The target is a toxin from Cyanobacteriota, or possibly a single domain of one. The site considered here spans a helical surface and the adjoining strand and loop near its N-terminus.

The target sequence is: MSQFRISSQAAGDIENIWKYVAQNNSKAADKMFDTLRTTFPKLAKFPQMGKERPELASSLRSFPVKSYLIFYRAIDQGIEIVRILHGSQDIEGIFHDLENTEDE

The starting binder, a nanobody of 118 residues, is: QVQLVESGGGLVQPGGSLRLSCAASGFTFSDYTMIWVRQAPGKGPEWIAYILSTGAVYRDDSTKGRFTISRDNAKNTLYLQMTSLKPEDTALYYCARTQPNKRDFGYRGPGTQVTVSS

In silico complex, binder last:
Amino acid sequence: MSQFRISSQAAGDIENIWKYVAQNNSKAADKMFDTLRTTFPKLAKFPQMGKERPELASSLRSFPVKSYLIFYRAIDQGIEIVRILHGSQDIEGIFHDLENTEDE
Amino acid sequence: QVQLVESGGGLVQPGGSLRLSCAASGFTFSDYTMIWVRQAPGKGPEWIAYILSTGAVYRDDSTKGRFTISRDNAKNTLYLQMTSLKPEDTALYYCARTQPNKRDFGYRGPGTQVTVSS
């Protein structure tokens, strides 16, 4: 059975995406949320759909949804959604910071 | 300081219903995504549903629509309405708060036991 889990960081990303889009159009924010929500189980069922991103982190994959990228990795019973980031963000810098928090 | 306290669990017959509550204090409840998680004996945690600060919901289909997450920001309370309960729903149910910019969820409550048995 394939499941998905959403990390605390990814849940915060979803909140920020919703709030950002809703500033101008709450219906568009709801539609974006629905698109993300329906994508997660698809990725859990077919984890190889996304592109491997070893340059960002080991075992990481990404899958595009509109202007955003869903970053995830496989786990025993499915996937974990690690981050959801806009394509214009400093993605390499964000993942560099995640690797550097290991000593904290 | 952050506290989450679940209530509403108990023993219920198959086919029954329960409403779980999670009372939150020590933080601005309305700012956070909240989740319900359950853990059955001998199994890992199962994330049931997430609810955004706005009330928008996403969940894994494991409960097949029988469980509904909701929140009342004025009362700082998270809810889980469970219907058509089955023996396999027997588990410890707890709520948790997200932490922005952290990998792990922040605080979880001690949980409330739900036991479904004839």
């Amino acid at each position: 059975m394939s499941q998905f889990r959403i990390s605390s960081q990814a849940a915060g990303d979803i909140e920020n995406i919703w709030k950002y889009v809703a500033q101008n159009n709450s219906k568009a924010a709801d539609k974006m949320f629905d698109t993300l929500r329906t994508t997660f189980p698809k990725l859990a069922k077919f984890p190889q759909m996304g592109k491997e991103r070893p340059e960002l982190a080991s075992s990481l994959r990404s899958f595009p949804v509109k202007s955003y990228l869903i970053f995830y990795r496989a786990i025993d019973q499915g996937i974990e959604i690690v981050r959801i980031l806009h394509g214009s963000q400093d993605i390499e810098g964000i993942f560099h910071d995640l690797e550097n928090t290991e000593d904290e | 300081q952050v506290q989450l306290v679940e209530s509403g669990g108990g023993l219920v017959q198959p086919g029954g219903s329960l409403r779980l509550s999670c009372a939150a204090s020590g933080f601005t409840f309305s700012d956070y995504t909240m989740i319900w998680v359950r853990q059955a004996p001998g199994k890992g945690p199962e994330w049931i549903a997430y609810i955004l600060s706005t009330g928008a919901v996403y969940r894994d289909d494991s409960t097949k629509g029988r469980f509904t997450i909701s929140r009342d920001n004025a009362k700082n309370t998270l809810y889980l309405q469970m219907t058509s309960l089955k023996p396999e729903d027997t588990a410890l149910y707890y709520c948790a708060r997200t932490q922005p910019n952290k990998r792990d969820f922040g605080y979880r409550g001690p949980g409330t036991q739900v036991t479904v048995s004839s």

Residues are numbered sequentially along each chain, without an antibody numbering scheme. All structures and outcomes that follow are computed predictions, and binding has not been measured.

In the starting complex, the nanobody's CDR2 lies against target Ile6, Ile14, Glu15, Trp18, Phe33 and Arg37. CDR1 reaches Ala11 and Glu15, while CDR3 runs alongside Ser7, Ser8 and Gln9. Each design is made from, and compared with, the best one so far, termed the incumbent. All replacements are in the binder.

The first design, N101Q, lengthens a CDR3 asparagine that only grazes target Gln9. Versus the incumbent, it is predicted to bind far worse. No reliable pose emerges, so new contacts cannot be assigned, but the loop may have little room for an extra methylene group.

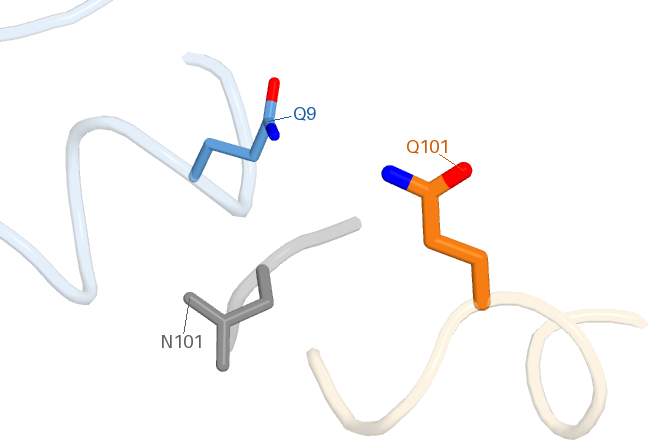
N101Q is overlaid on the earlier pose near target Gln9, with the old side chain in gray, the new one in orange and the target in blue. In every panel, a dashed line is a polar contact in that particular model; the text counts only contacts that most of the models share.

S53T adds a methyl group to a CDR2 serine that hydrogen-bonds to target Glu15 through both backbone and side chain. The modelled interface is likely far worse than the incumbent's. The binder cannot be placed with confidence. Threonine retains the hydroxyl, so its branching may be what disturbs the paired bonds.

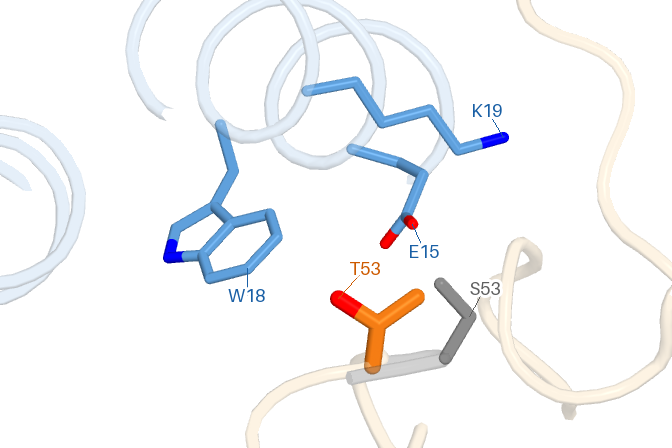
S53T is shown with target Glu15, Trp18 and Lys19.

R59M+K102N alters CDR2 Arg59, which brushes target Phe4, and CDR3 Lys102, which shares a backbone hydrogen bond with target Gln9. Predicted binding after these replacements is, tentatively, much reduced. The pose is uncertain, and although each replacement removes a positive charge, their effects cannot be separated.

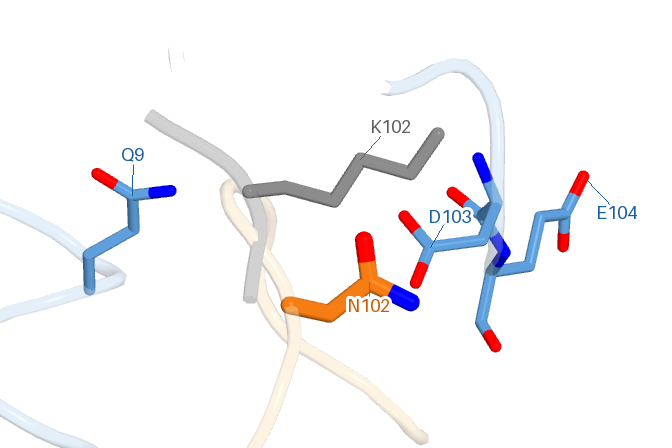
K102N is shown with target Gln9, Asp103 and Glu104.

N101L puts a hydrophobic side chain in place of the asparagine bordering target Gln9. For this variant, we would expect binding to be far weaker than the incumbent's. Again there is no dependable pose. Leucine and glutamine differ in polarity but are both bulkier than asparagine, which suggests a limit on size.

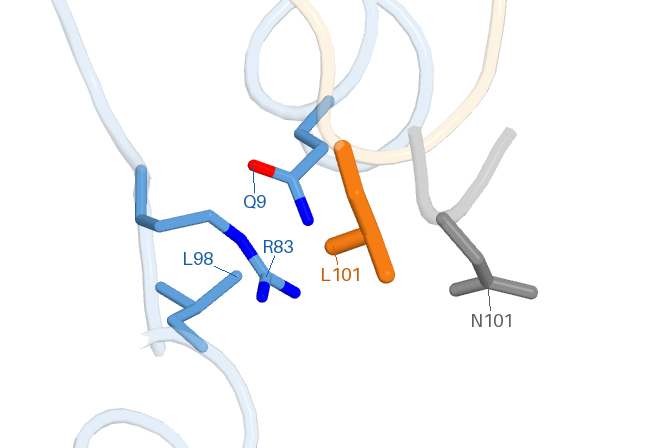
N101L is overlaid on the earlier pose near target Gln9, Arg83 and Leu98.

Y50R replaces a CDR2 tyrosine that rests against target Ile6 and hydrogen-bonds to its backbone. Relative to the incumbent, the design is predicted to bind much worse. The complex is poorly defined, perhaps because a flexible, charged side chain cannot mimic a ring that covers a nonpolar residue while positioning a hydroxyl.

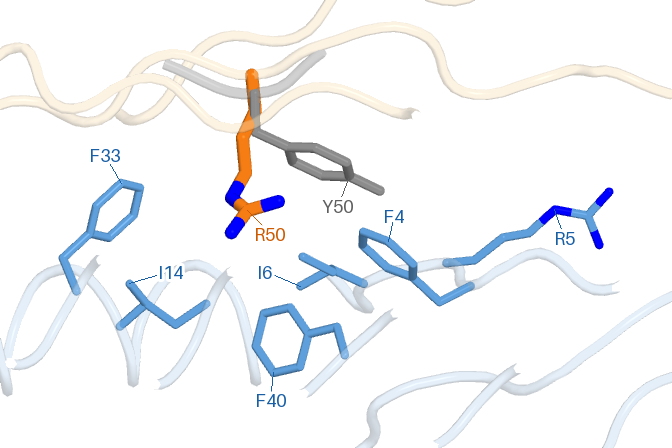
Y50R is overlaid on the earlier pose near target Phe4, Ile6, Ile14 and Phe33.

K102H changes only the lysine whose backbone pairs with target Gln9. Its computed interface is likely much poorer than the incumbent's, and no trustworthy pose results. Histidine could in principle make the same backbone bond, so that contact does not explain the loss.

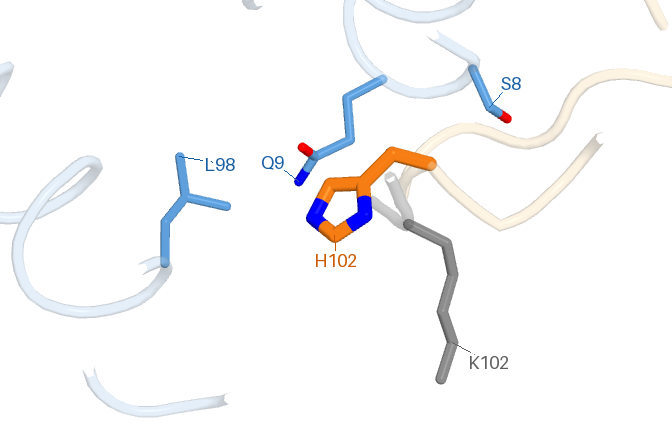
K102H is overlaid on the earlier pose near target Ser8, Gln9 and Leu98.

D31K+A56K introduces lysines at CDR1 Asp31, which has no stable target contact, and CDR2 Ala56, which lies against target Phe33. Predicted binding is tentatively improved, and this design becomes the incumbent. Lys56 keeps the Phe33 contact and forms a salt bridge with target Asp30, whereas Lys31 merely skims target Glu15. Lysine plausibly suits position 56 because its aliphatic stem can cover the ring while its amine reaches the acid, although neither replacement is tested alone.

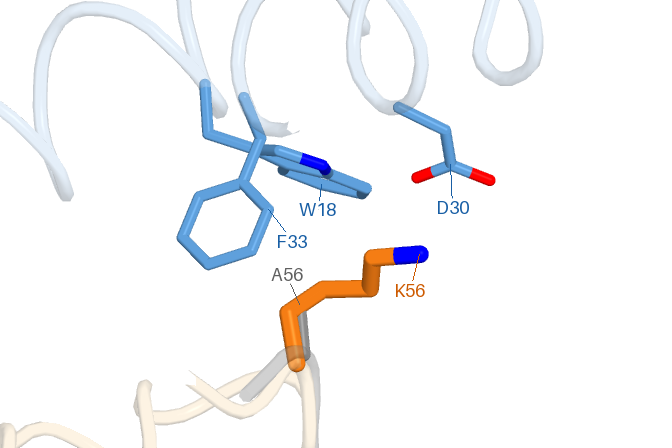
A56K is shown with target Trp18, Asp30 and Phe33.

Y50N substitutes a small amide for the tyrosine that covers and hydrogen-bonds to target Ile6. We would expect far weaker binding than the incumbent's. No convincing arrangement of the chains is found. Asparagine can form hydrogen bonds, but is probably too short to reach the same backbone or fill the space of the ring.

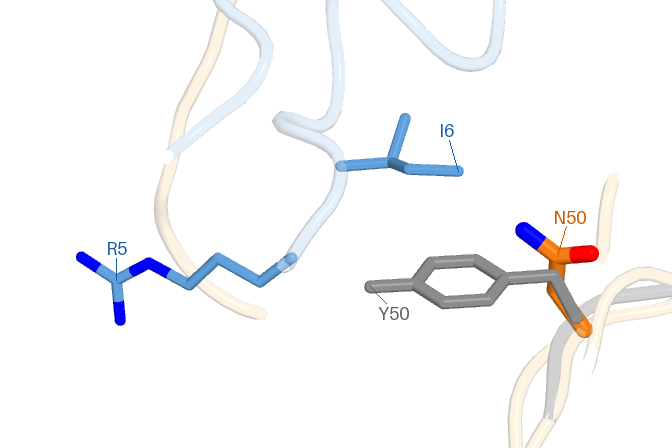
Y50N is overlaid on the earlier pose near target Arg5 and Ile6.

Y58L replaces a CDR2 tyrosine nestled among target Ile6, Phe33, Arg37 and Phe40. Versus the incumbent, it is predicted to bind better, and it is carried forward. Leu58 engages the same residues, so the gain may reflect an easier fit of a compact aliphatic side chain into this largely hydrophobic patch.

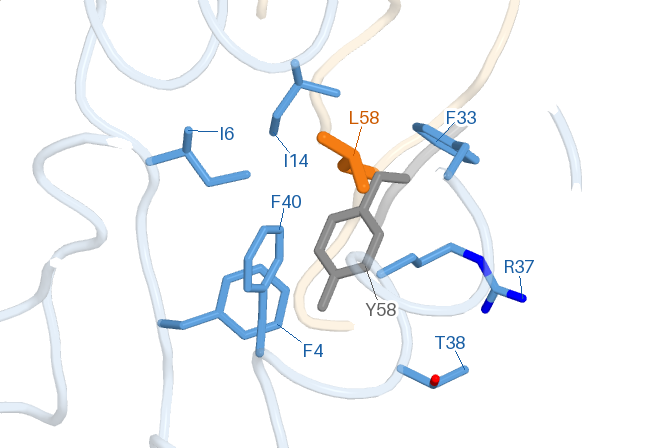
Y58L is shown with target residues including Ile6, Phe33, Arg37 and Phe40.

L58V+Q99S shortens both the leucine in that patch and CDR3 Gln99, whose backbone hydrogen-bonds to target Ser8. The modelled interface is likely about equal to that of the incumbent, which is retained. Val58 keeps the leucine's partners and adds target Phe4, and Ser99 preserves the Ser8 bond, but the bond between binder Lys102 and target Gln9 disappears. The replacements may each be tolerated, or their effects may cancel.

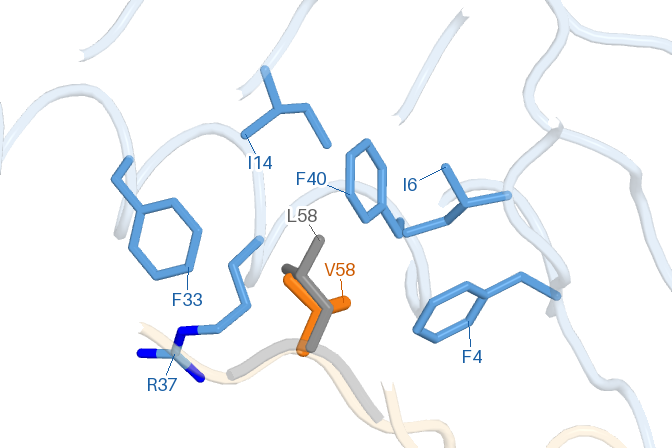
L58V is shown with target residues including Phe4, Ile6, Phe33 and Phe40.

T98A trims a CDR3 threonine in marginal contact with target Ser8 and Ala11. Binding after this replacement is tentatively predicted to improve, and Ala98 joins the incumbent. The alanine retains only a faint contact with Ser8, so the contacts offer no clear explanation. A smaller residue may let the loop settle more comfortably.

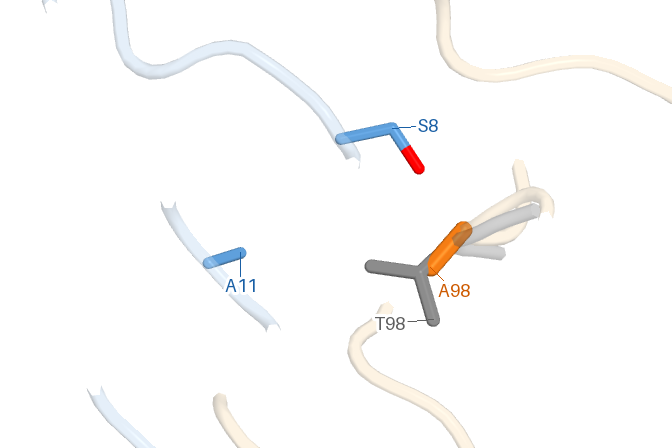
T98A is shown with target Ser8 and Ala11.

Y50L+L58H exchanges the tyrosine bonded to target Ile6 and the leucine now lying against target Phe33, Arg37 and Phe40. For this pair, expected binding is far weaker than the incumbent's. Leu50 meets target Ala11 instead of Ile6, and His58 trades Phe33 for Phe4. Some packing is gained elsewhere, but binder Thr33 loses target Ala11 and binder Asp60 loses target Gln3 and Phe4. The missing tyrosine would fit the earlier results at position 50, though a polar histidine in the hydrophobic patch may also contribute.

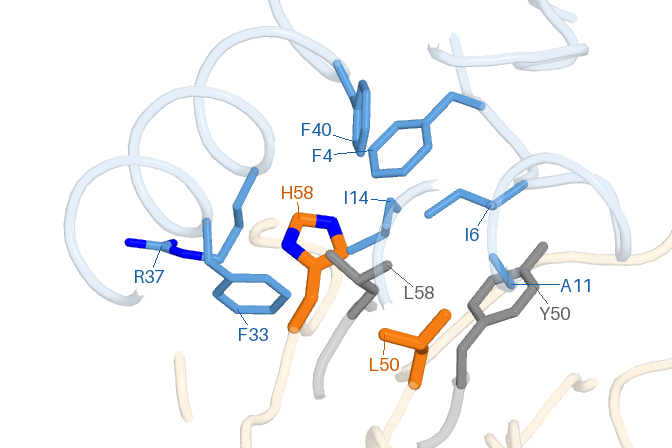
Y50L+L58H is shown with target Phe4, Ile6, Ala11, Phe33 and their neighbours.

V57I+F105I alters CDR2 Val57, at the fringe of target Phe33 and Arg37, and CDR3 Phe105, which lies across target Ser7 and Ser8. Against the incumbent, the design is predicted to bind far worse. Ile57 remains as peripheral as the valine, while Ile105 makes no persistent contact. Loss of the flat ring therefore seems the likelier cause.

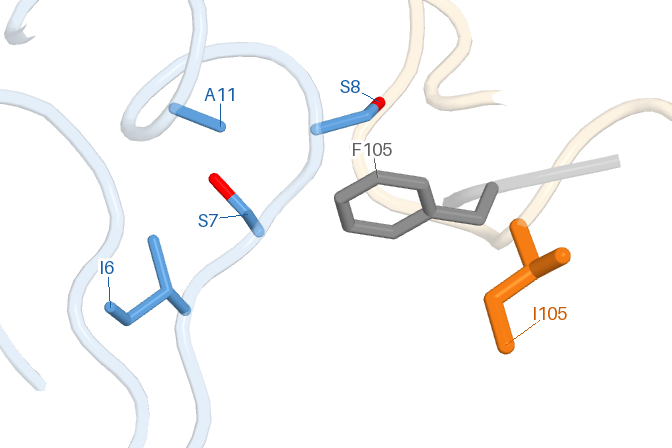
F105I is shown with target Ile6, Ser7, Ser8 and Ala11.

Y32V+L52A shrinks CDR1 Tyr32, which grazes target Glu15, and CDR2 Leu52, which sits against target Ile14, Glu15 and Phe33. The computed interface is likely far worse than the incumbent's. Val32 still grazes Glu15, but Ala52 scarcely reaches Glu15 and Phe33, and binder Asp60 loses its bond to target Phe4. A cavity at position 52 is a plausible cause, although Tyr32 might also support its own loop.

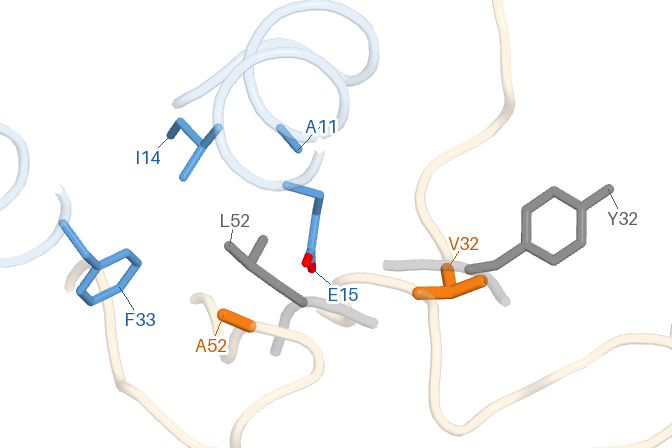
Y32V+L52A is shown with target Ala11, Ile14, Glu15 and Phe33.

F105T places a small polar residue where the phenyl ring covers target Ser7 and Ser8. Modelled binding appears greatly reduced. Thr105 holds no steady contact, the pose shifts, and binder Thr33 and Leu58 part from target Ala11 and Phe40, respectively. These distant losses suggest that the ring helps orient the whole nanobody.

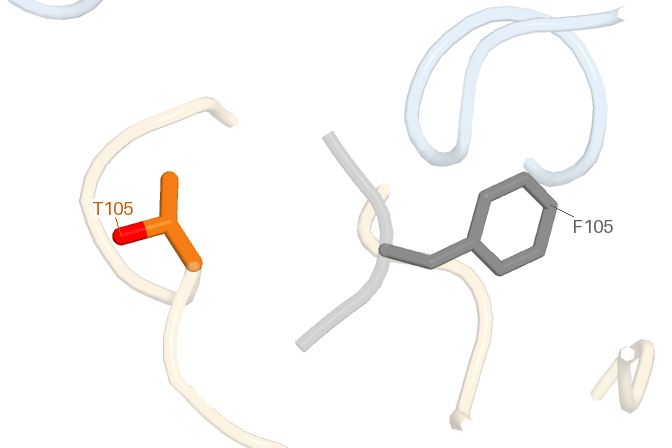
F105T is shown with the old binder overlaid on the new pose and no target residue near enough to draw.

T33N+L52I replaces CDR1 Thr33, which touches target Ala11 and hydrogen-bonds to Glu15, along with the leucine against target Ile14, Glu15 and Phe33. We would expect binding to be much weaker than the incumbent's. In a shifted pose, Asn33 keeps the Glu15 bond but meets target Trp18 instead of Ala11, and Ile52 retains only Phe33. Binder Ser53 loses its backbone bond to Glu15, and binder Thr54 and Asp60 lose packing contacts. Shape seems to matter even when polarity is conserved, though either replacement could be responsible.

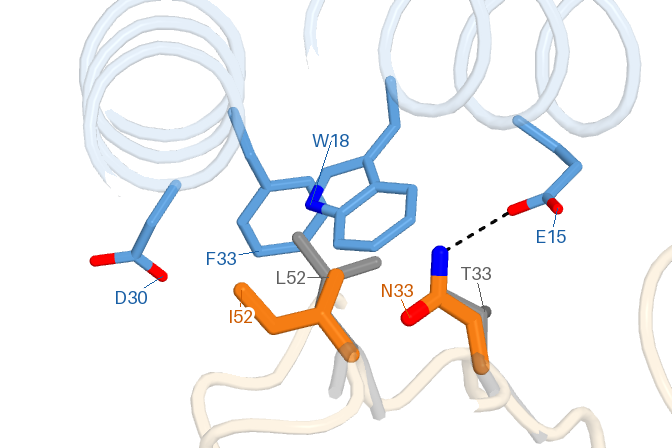
T33N+L52I is shown near target Glu15, Trp18, Asp30 and Phe33, with the old binder overlaid on the new pose.

L58M+K102T changes the leucine against target Phe33, Arg37 and Phe40 and the lysine paired with target Gln9. Versus the incumbent, it is predicted to bind far worse. Yet Met58 extends its contacts to target Ile6 and Ile14, and Thr102 keeps the backbone bond. The contacts do not account for the result, but every design that replaces Lys102 fares poorly.

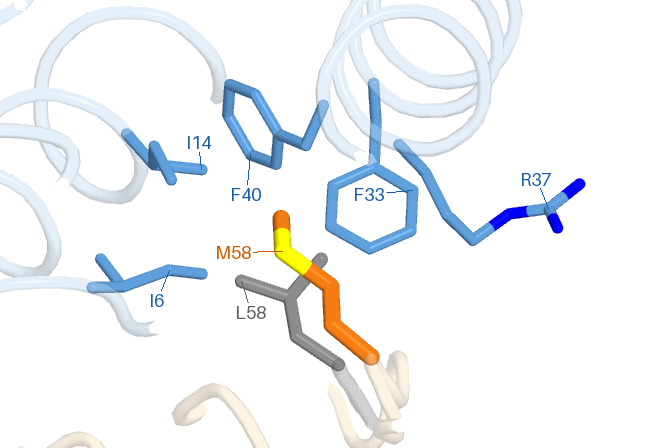
L58M is shown with target Ile6, Ile14, Phe33, Arg37 and Phe40.

N101G removes the side chain that brushes target Gln9. The modelled interface is likely on par with that of the incumbent, which stays in place. Gly101 forms a backbone hydrogen bond to Gln9 without evident net benefit. This agrees with a position that tolerates a smaller residue more readily than a bulkier one.

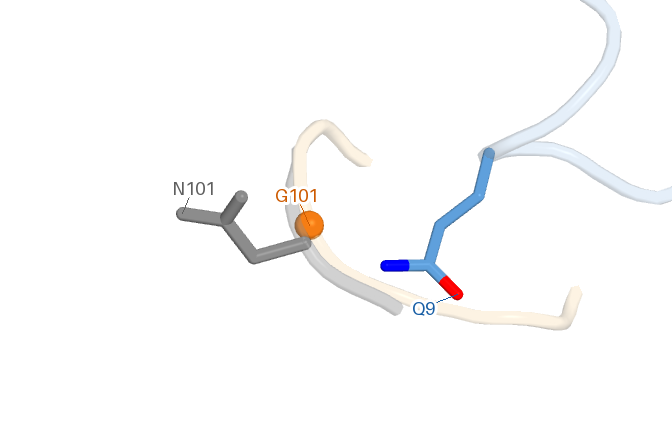
N101G is shown with target Gln9.

The best design overall is D31K+A56K+Y58L+T98A, which has a confidently modelled interface and is predicted to bind far better than the starting nanobody.

Its sequence is: QVQLVESGGGLVQPGGSLRLSCAASGFTFSKYTMIWVRQAPGKGPEWIAYILSTGKVLRDDSTKGRFTISRDNAKNTLYLQMTSLKPEDTALYYCARAQPNKRDFGYRGPGTQVTVSS

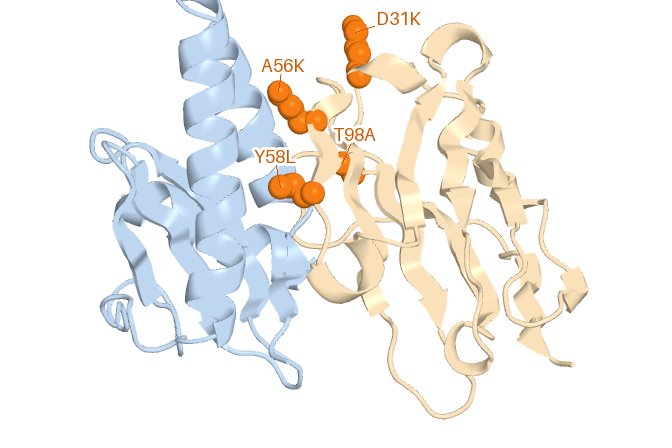
The final complex is shown with the target in pale blue, the binder in pale orange and the side chains that differ from the start as orange spheres.

Against this target, the predictions favor an interface built around CDR2. They prefer tyrosine at binder position 50, covering target Ile6 and bonding to its backbone, and leucine at 52 against target Ile14 and Phe33. A compact aliphatic residue at 58 suits the patch formed by target Phe33, Arg37 and Phe40. Around this core, the small hydroxyl-bearing Thr33 and Ser53 of the binder hold target Glu15, while Lys56, introduced together with Lys31, lies along target Trp18 and Phe33 and pairs with Asp30.

In CDR3, the favored arrangement has backbone hydrogen bonds from binder positions 99, 102 and 103 to target Ser8 and Gln9, and a salt bridge from binder Arg103 to target Glu80. The preferred side chains are alanine at 98, asparagine or glycine at 101, lysine at 102 and phenylalanine at 105. The predictions argue against adding bulk at 53 or 101 and against replacing Tyr50, Lys102 or Phe105. On the weaker evidence of paired replacements, they also discourage reshaping binder Thr33 or Leu52.